User: The target is a dinitrogenase iron-molybdenum cofactor biosynthesis domain-containing protein from Desulfosarcina: MTKIAIPTFRKRVSPVFDTCKHMLVINCKNGSEVGRESIFLDNMTLNERCRIIENLGVTVIICGGISEAFGKILKCVKIELTNGIAGEVEDVLSAYLDGCLDTPKFYMPGFNPNGERK

The starting nanobody, numbered sequentially along its chain, is: QVQLQESGGGLVQPGGSLRLSCAASGFTDRIASFRWYRQAPGEEREFVAFIRLKVDRTNYADSVKGRFTISRDNGKNTLYLQMNSLKPEDTAVYFCVAKELYGARSWGQGTQVTVSS

Structure prediction before any mutation:
Amino acid sequence: MTKIAIPTFRKRVSPVFDTCKHMLVINCKNGSEVGRESIFLDNMTLNERCRIIENLGVTVIICGGISEAFGKILKCVKIELTNGIAGEVEDVLSAYLDGCLDTPKFYMPGFNPNGERK
Amino acid sequence: QVQLQESGGGLVQPGGSLRLSCAASGFTDRIASFRWYRQAPGEEREFVAFIRLKVDRTNYADSVKGRFTISRDNGKNTLYLQMNSLKPEDTAVYFCVAKELYGARSWGQGTQVTVSS
């Protein structure tokens, strides 16, 4: 059982994780989604968000913008973090599962995943 | 820091088989996925196969689908590429790539596969 969390705004990946109100958690088993749950995060601190993520057993996060401080907190709990992502949640999830997420069509505007200048 | 070492390349006749291995060492519990790439002389690097470890989902390039199988040894962090029904166009240097939980990528040095009659 693997749990993937995606901060959301409507049907898209949220542009900001630190302050987003909603997070979708997708349960995967044997390469397939077997369930999902929507989590309400409004008015939670970064430590509270991390605690919920840990308690849910989330091991993968796919998000848009995230502060360096929150990123460091999440790294301490050994979560796979992919940030700088934009797009429809279902397209993003499918691309992640198939190893096709690292393409420019899913990058937030101005995002450079390798630190290279454009 | 994850380190990768490929092996199993060589010379084989068309229609033959090879099994490539990629041994991972270091902080291997941080590996999220593996890929195989290949590169023929004068060509760009080409995607071959992918595995998403925790979900256990695989993906292949159309040119190798049905002939190649990516797999791993759960206890040893060794990645395999079983290559069957090899063709001359499969001739290339094959690279193993590991992607860590934090987005870092580690590359092996590559192993030469030559398919020649």

Expert: All structures and binding effects discussed here are model predictions, not experimental findings.

User: The nanobody's R105, in CDR3, forms a salt bridge with target D102. Does R105→F improve predicted binding over the parent, the best design so far?

Expert: No, predicted binding declines, and the variant has no reliable pose. Phenylalanine cannot pair with a carboxylate, so losing the salt bridge is the likely cost.

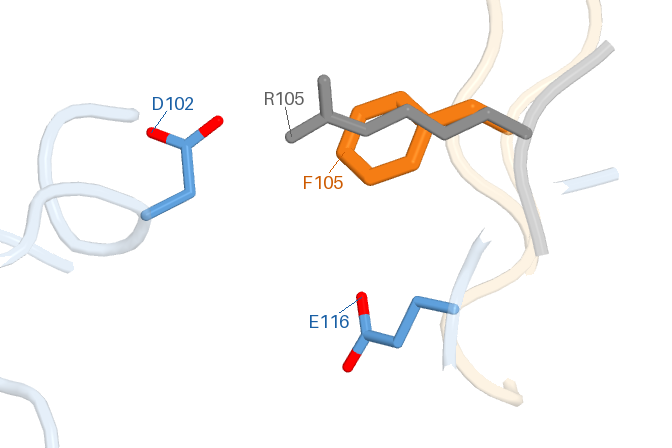
R105→F near target D102 and E116, with the old side chain gray, the new one orange and target residues blue. Each close-up shows one of several predicted models, with close polar atoms joined by dashes; the text counts only contacts that most of the models share.

User: Y102, in CDR3, rests against target K75 and hydrogen-bonds to its backbone. Is Y102→G predicted to be an improvement?

Expert: No, a step backward, with the docking uncertain. Glycine removes the side chain and may also make the loop too flexible.

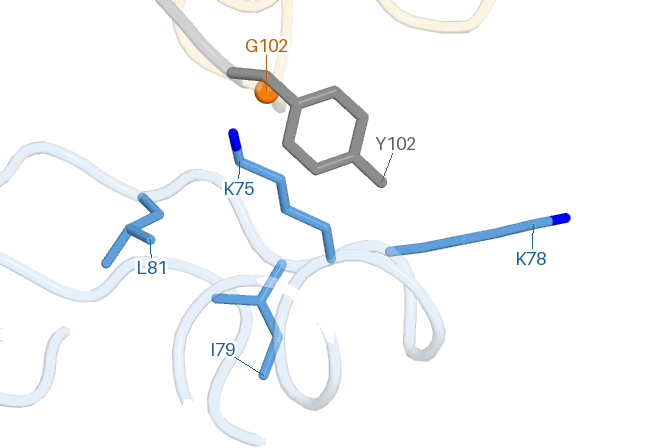
Y102→G with target K75, K78, I79 and L81.

User: L101, in CDR3, packs against target E80 and makes a backbone hydrogen bond with L81. Is L101→H favourable or unfavourable?

Expert: Unfavourable, by prediction, and no clear binding mode emerges. A polar ring may fit this target strand less well than leucine, unsettling the backbone pairing.

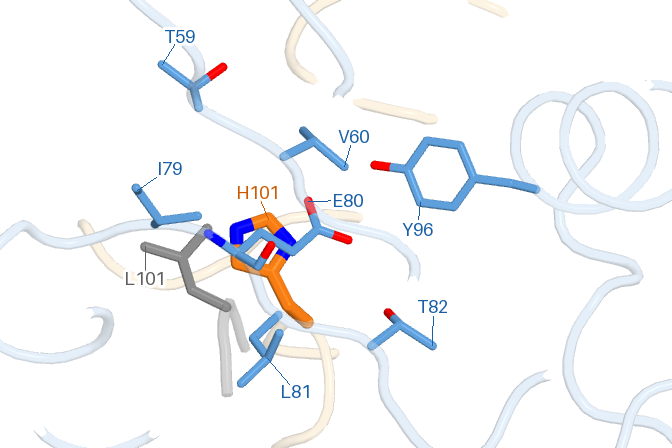
L101→H laid onto the parent's pose, near target E80, L81 and Y96.

User: D56, in CDR2, only grazes target G31. Does D56→L hurt binding?

Expert: Yes, predicted binding suffers badly, and the pose becomes unreliable. So slight a contact does not explain this. Aspartate often stabilises turns, so it may shape the loop for its neighbours.

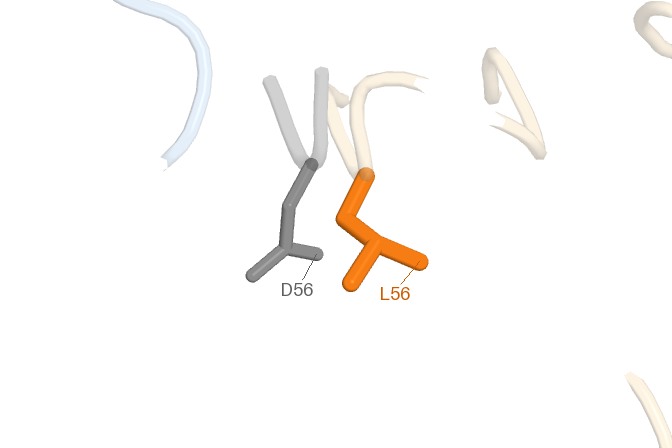
D56→L, with no target residue close enough to draw.

User: D29, in CDR1, forms a salt bridge with target K78. Does D29→S improve binding?

Expert: No, predicted binding is on a par, and the parent stays. Serine makes no lasting contact. The nanobody's K54 also stops packing on target T2, and its Y102 loses the hydrogen bond to K75. These contacts seem to add little, perhaps because they are exposed to water.

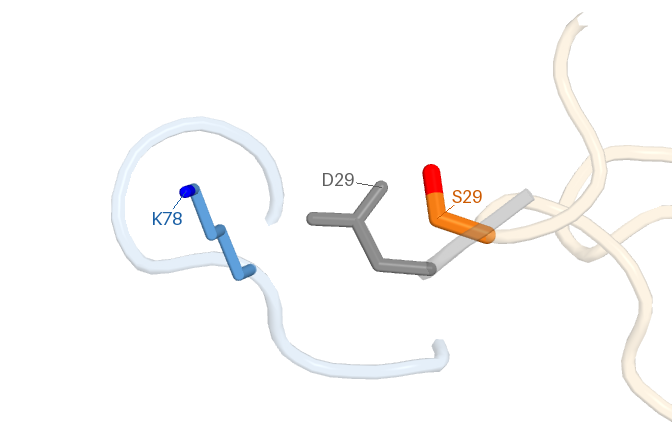
D29→S beside target K78.

User: K54, in CDR2, lies against target T2 and hydrogen-bonds to it through its own backbone. Is K54→A an improvement on the parent?

Expert: Yes, a predicted improvement, and this variant becomes the parent. Alanine gives up the packing but keeps the backbone bond. That bond is probably what matters, and alanine supplies it without confining a long, charged side chain.

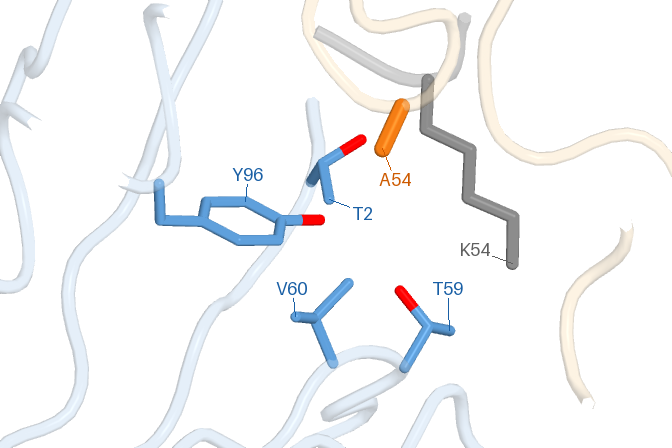
K54→A with target T2, T59, V60 and Y96.

User: R57, in CDR2, hydrogen-bonds to the backbone of target G31, packs against G31 and L97, and forms a salt bridge with D98. State whether R57→L is favourable.

Expert: Strongly unfavourable in the prediction, with no dependable pose. Leucine can pack, but it offers neither a side-chain hydrogen bond nor a charge, which this site seems to need.

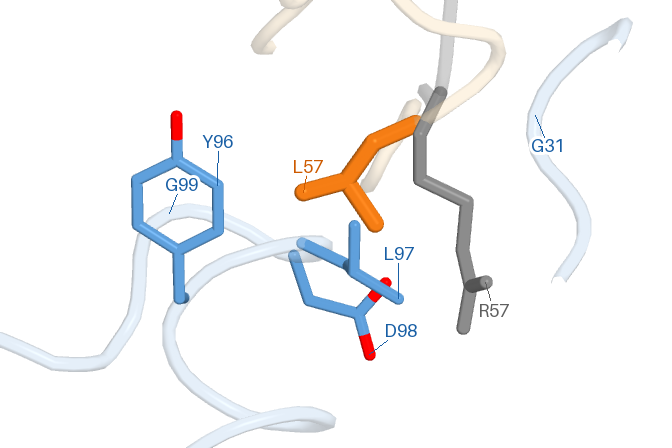
R57→L laid onto the parent's pose, near target G31, L97 and D98.

User: In this parent, Y102 touches target K75 and K78 and bonds to the K75 backbone. Does Y102→N hurt binding?

Expert: No, it is predicted to be essentially neutral, and tyrosine stays. Asparagine holds no stable contact, so the ring appears dispensable. That suggests glycine's problem lies in loop behaviour more than in lost contacts.

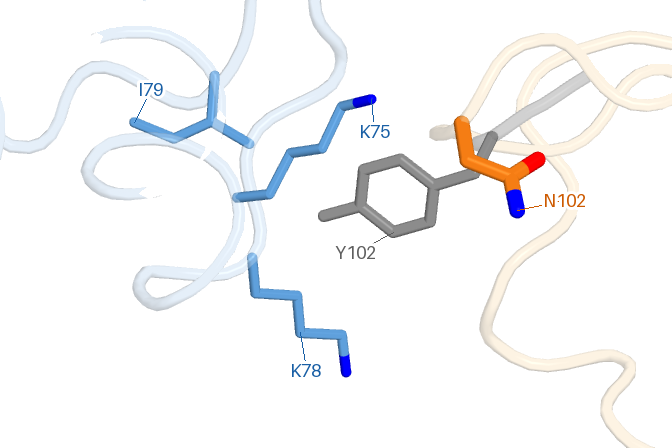
Y102→N with target K75, K78 and I79.

User: E100, in CDR3, has no persistent contact with the target. Does E100→D improve binding?

Expert: Yes, predicted binding improves, and the mutation joins K54→A in the parent. Aspartate makes no persistent contact either, so the interface offers no direct explanation. The shorter acid might favour a useful CDR3 conformation.

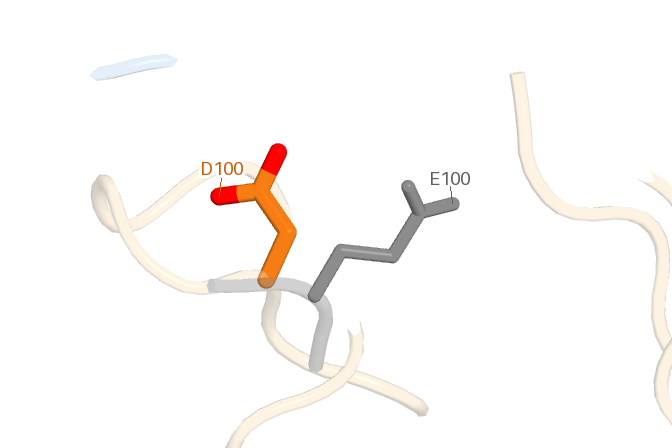
E100→D, with no target residue near enough to show.

User: N59, in CDR2, sits against target D98 and hydrogen-bonds to its backbone. Is N59→F an improvement?

Expert: No, a large predicted step backward, leaving the docking unresolved. The ring cannot make that hydrogen bond and may crowd the end of the target helix.

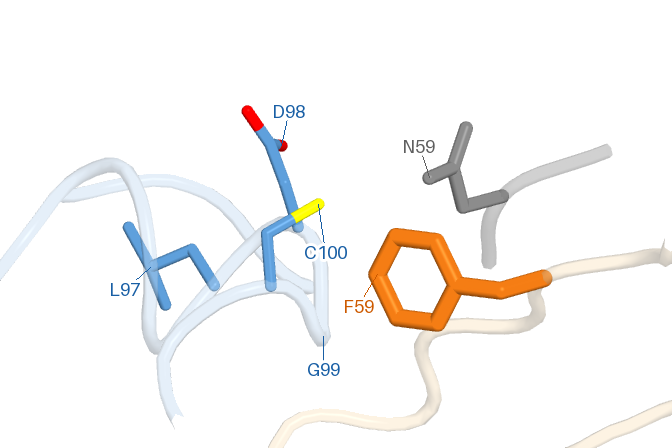
N59→F with target L97, D98, G99 and C100.

User: R52, in CDR2, forms a salt bridge with target E80, packs against Y96 and hydrogen-bonds to the Y96 backbone. Is R52→K favourable or unfavourable?

Expert: Unfavourable, as modelled. Lysine keeps the salt bridge and the packing but loses the hydrogen bond, while the nanobody's V55 stops packing on target G31. Positive charge alone seems insufficient, which points to the bond with Y96.

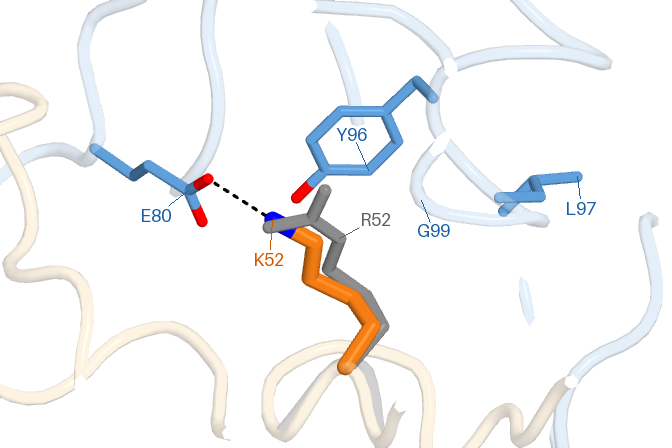
R52→K with target E80, Y96, L97 and G99.

User: Arginine therefore remains at 52, contacting target E80 and Y96. Does R52→D hurt binding?

Expert: Yes, predicted binding suffers severely, and no trustworthy pose is found. Aspartate cannot donate a hydrogen bond to a backbone carbonyl, and target E80 probably repels it.

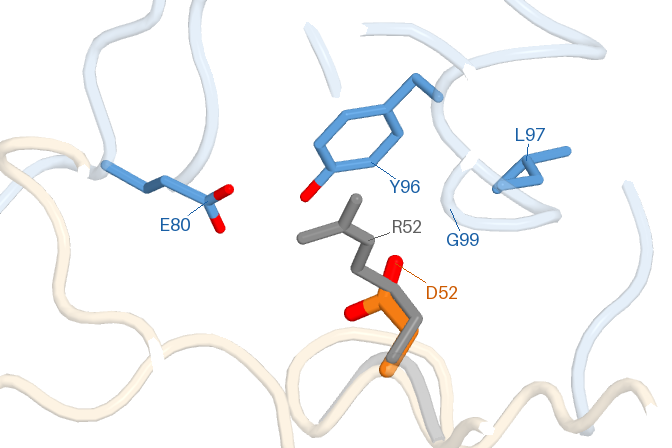
R52→D laid onto the parent's pose, near target E80 and Y96.

User: Y102 still packs on target K75 and bonds to its backbone. Does Y102→P improve binding?

Expert: No, predicted binding declines sharply. Proline makes no sustained contact, but neither does the tolerated asparagine. The likelier cause is proline's constrained backbone, right beside the pairing between nanobody L101 and target L81.

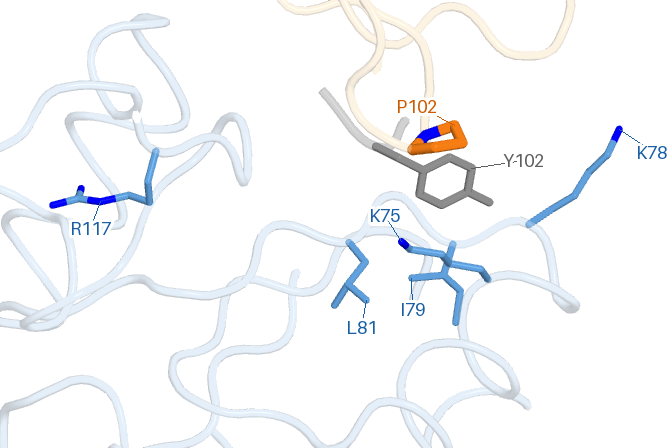
Y102→P with target K75, K78, I79 and L81.

User: N59 has its packing and hydrogen bond to target D98. Is N59→Y an improvement on the parent?

Expert: No, a major step backward in the prediction, with the pose in doubt. Tyrosine's hydroxyl can donate a hydrogen bond, but it probably sits too far out, on a ring as bulky as phenylalanine's.

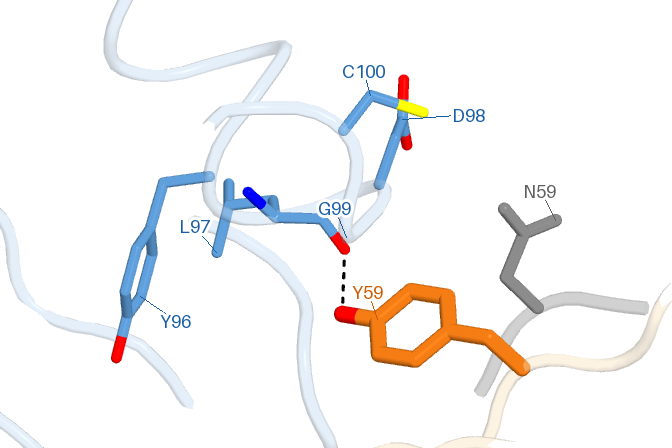
N59→Y with target Y96, L97, D98, G99 and C100.

User: For that same asparagine against target D98, state whether N59→K is favourable.

Expert: Unfavourable, though the predicted loss is smaller than with either ring. Lysine still packs against D98, but it loses the backbone hydrogen bond and forms no salt bridge. Its flexibility may let it fit without replacing the well-placed amide.

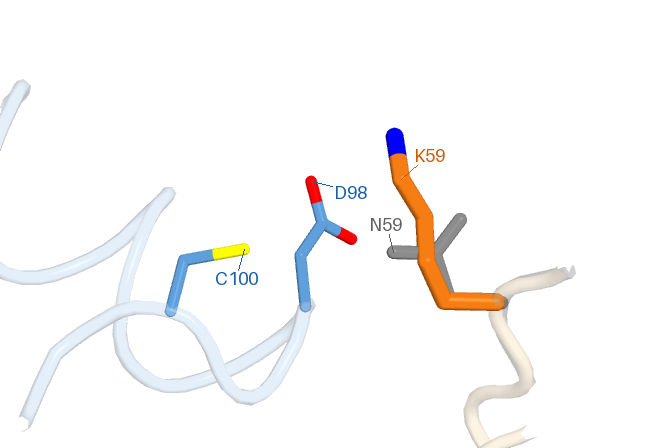
N59→K with target D98 and C100.

User: Back at R52, with its salt bridge to target E80 and its packing and hydrogen bond to Y96, does R52→N hurt binding?

Expert: No, it is predicted to help greatly, and it is carried forward. Asparagine keeps both Y96 contacts, although the salt bridge goes, as does the packing of nanobody V55 on target G31. Lysine loses that packing too, so the telling difference appears to be the hydrogen bond. A compact, neutral donor may make it at less cost than a long, flexible arginine.

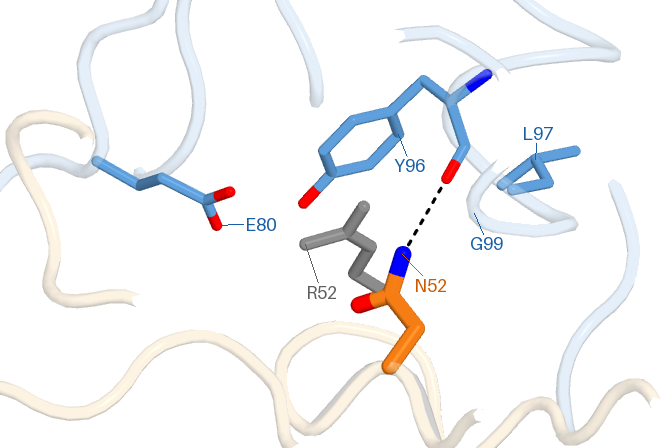
R52→N with target E80, Y96, L97 and G99.

User: F50, in CDR2, lies against target D98 and G99. Does F50→S improve binding?

Expert: No, predicted binding declines steeply. Serine only brushes those residues, and new packing between nanobody R105 and target D102 does not compensate. Glycine leaves the target's backbone exposed, and a broad ring probably covers it far better than serine can.

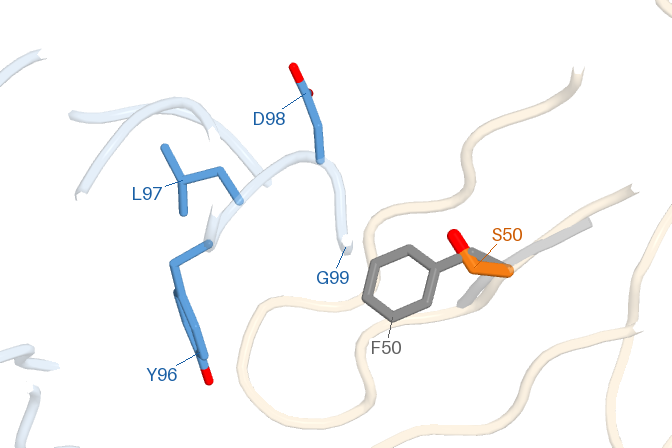
F50→S with target Y96, L97, D98 and G99.

User: R57 contacts target G31 and L97 and pairs its charge with D98. Is R57→N an improvement?

Expert: No, a predicted step backward. Asparagine packs against L97 and hydrogen-bonds to its backbone and to D98, but it loses G31 and the salt bridge. Those polar contacts may be why it costs less than leucine, while arginine adds reach and charge.

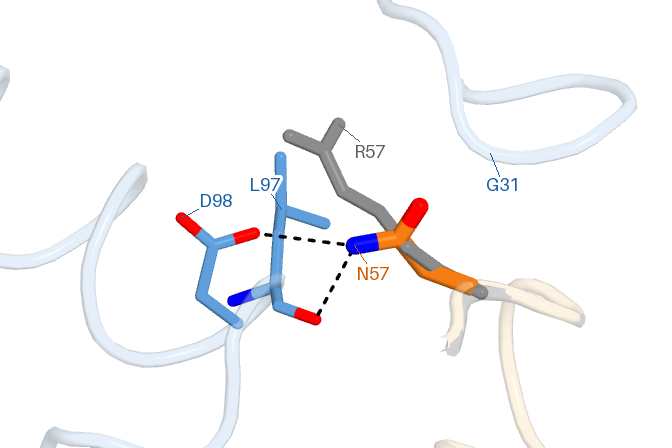
R57→N with target G31, L97 and D98.

User: N52 now packs against target Y96 and bonds to its backbone. Is N52→Y favourable or unfavourable?

Expert: Highly unfavourable, by prediction, with no convincing pose. The rigid ring is probably too large to place a donor where the small amide does.

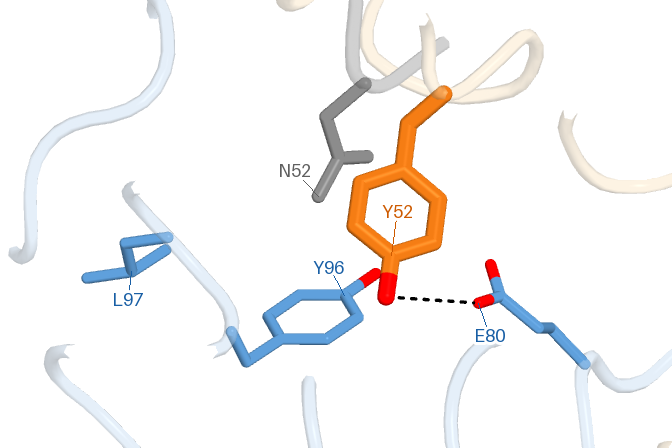
N52→Y with target E80, Y96 and L97.

User: Which design is best overall?

Expert: The one carrying R52→N/K54→A/E100→D. It is predicted to bind far better than the start, and its interface is modelled with confidence: QVQLQESGGGLVQPGGSLRLSCAASGFTDRIASFRWYRQAPGEEREFVAFINLAVDRTNYADSVKGRFTISRDNGKNTLYLQMNSLKPEDTAVYFCVAKDLYGARSWGQGTQVTVSS

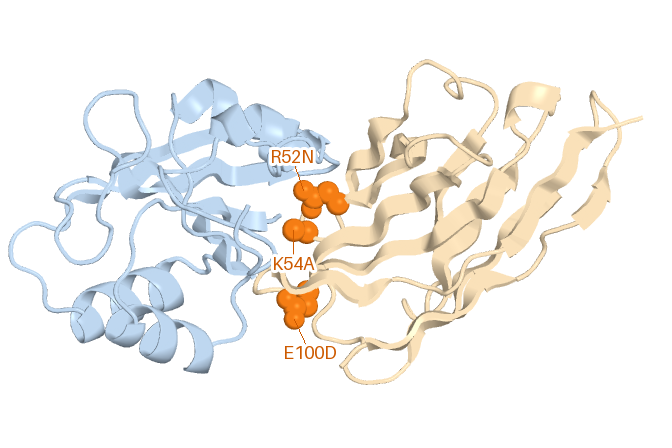
The final complex, with the target pale blue, the nanobody pale orange and the changed side chains as orange spheres.

User: What does this target want from a binder?

Expert: The predictions favour a close fit of CDR2 against target Y96 to G99, rich in hydrogen bonds to the target's backbone. On the nanobody, that means small amides at 52 and 59 for target Y96 and D98, phenylalanine at 50 to cover D98 and G99, and arginine at 57 to span G31, L97 and D98. Alanine suffices at 54, where the backbone does the bonding. Nanobody V55 and R35 also contact the target, but neither is tested.

In CDR3, the predictions favour leucine at 101 against the target's E80 and L81 strand, and arginine at 105 for target D102, which nanobody K99 also pairs with in the final design. Aspartate is preferred at nanobody positions 56 and 100, possibly for loop shape.

They disfavour aromatic rings or lysine at 52 and 59, an acid at 52, serine at 50, hydrophobic replacements at 56, 57 and 105, and glycine or proline at 102. Salt bridges need judging one by one: those to target D98 and D102 appear useful, whereas those to K78 and E80 can be given up without a predicted loss.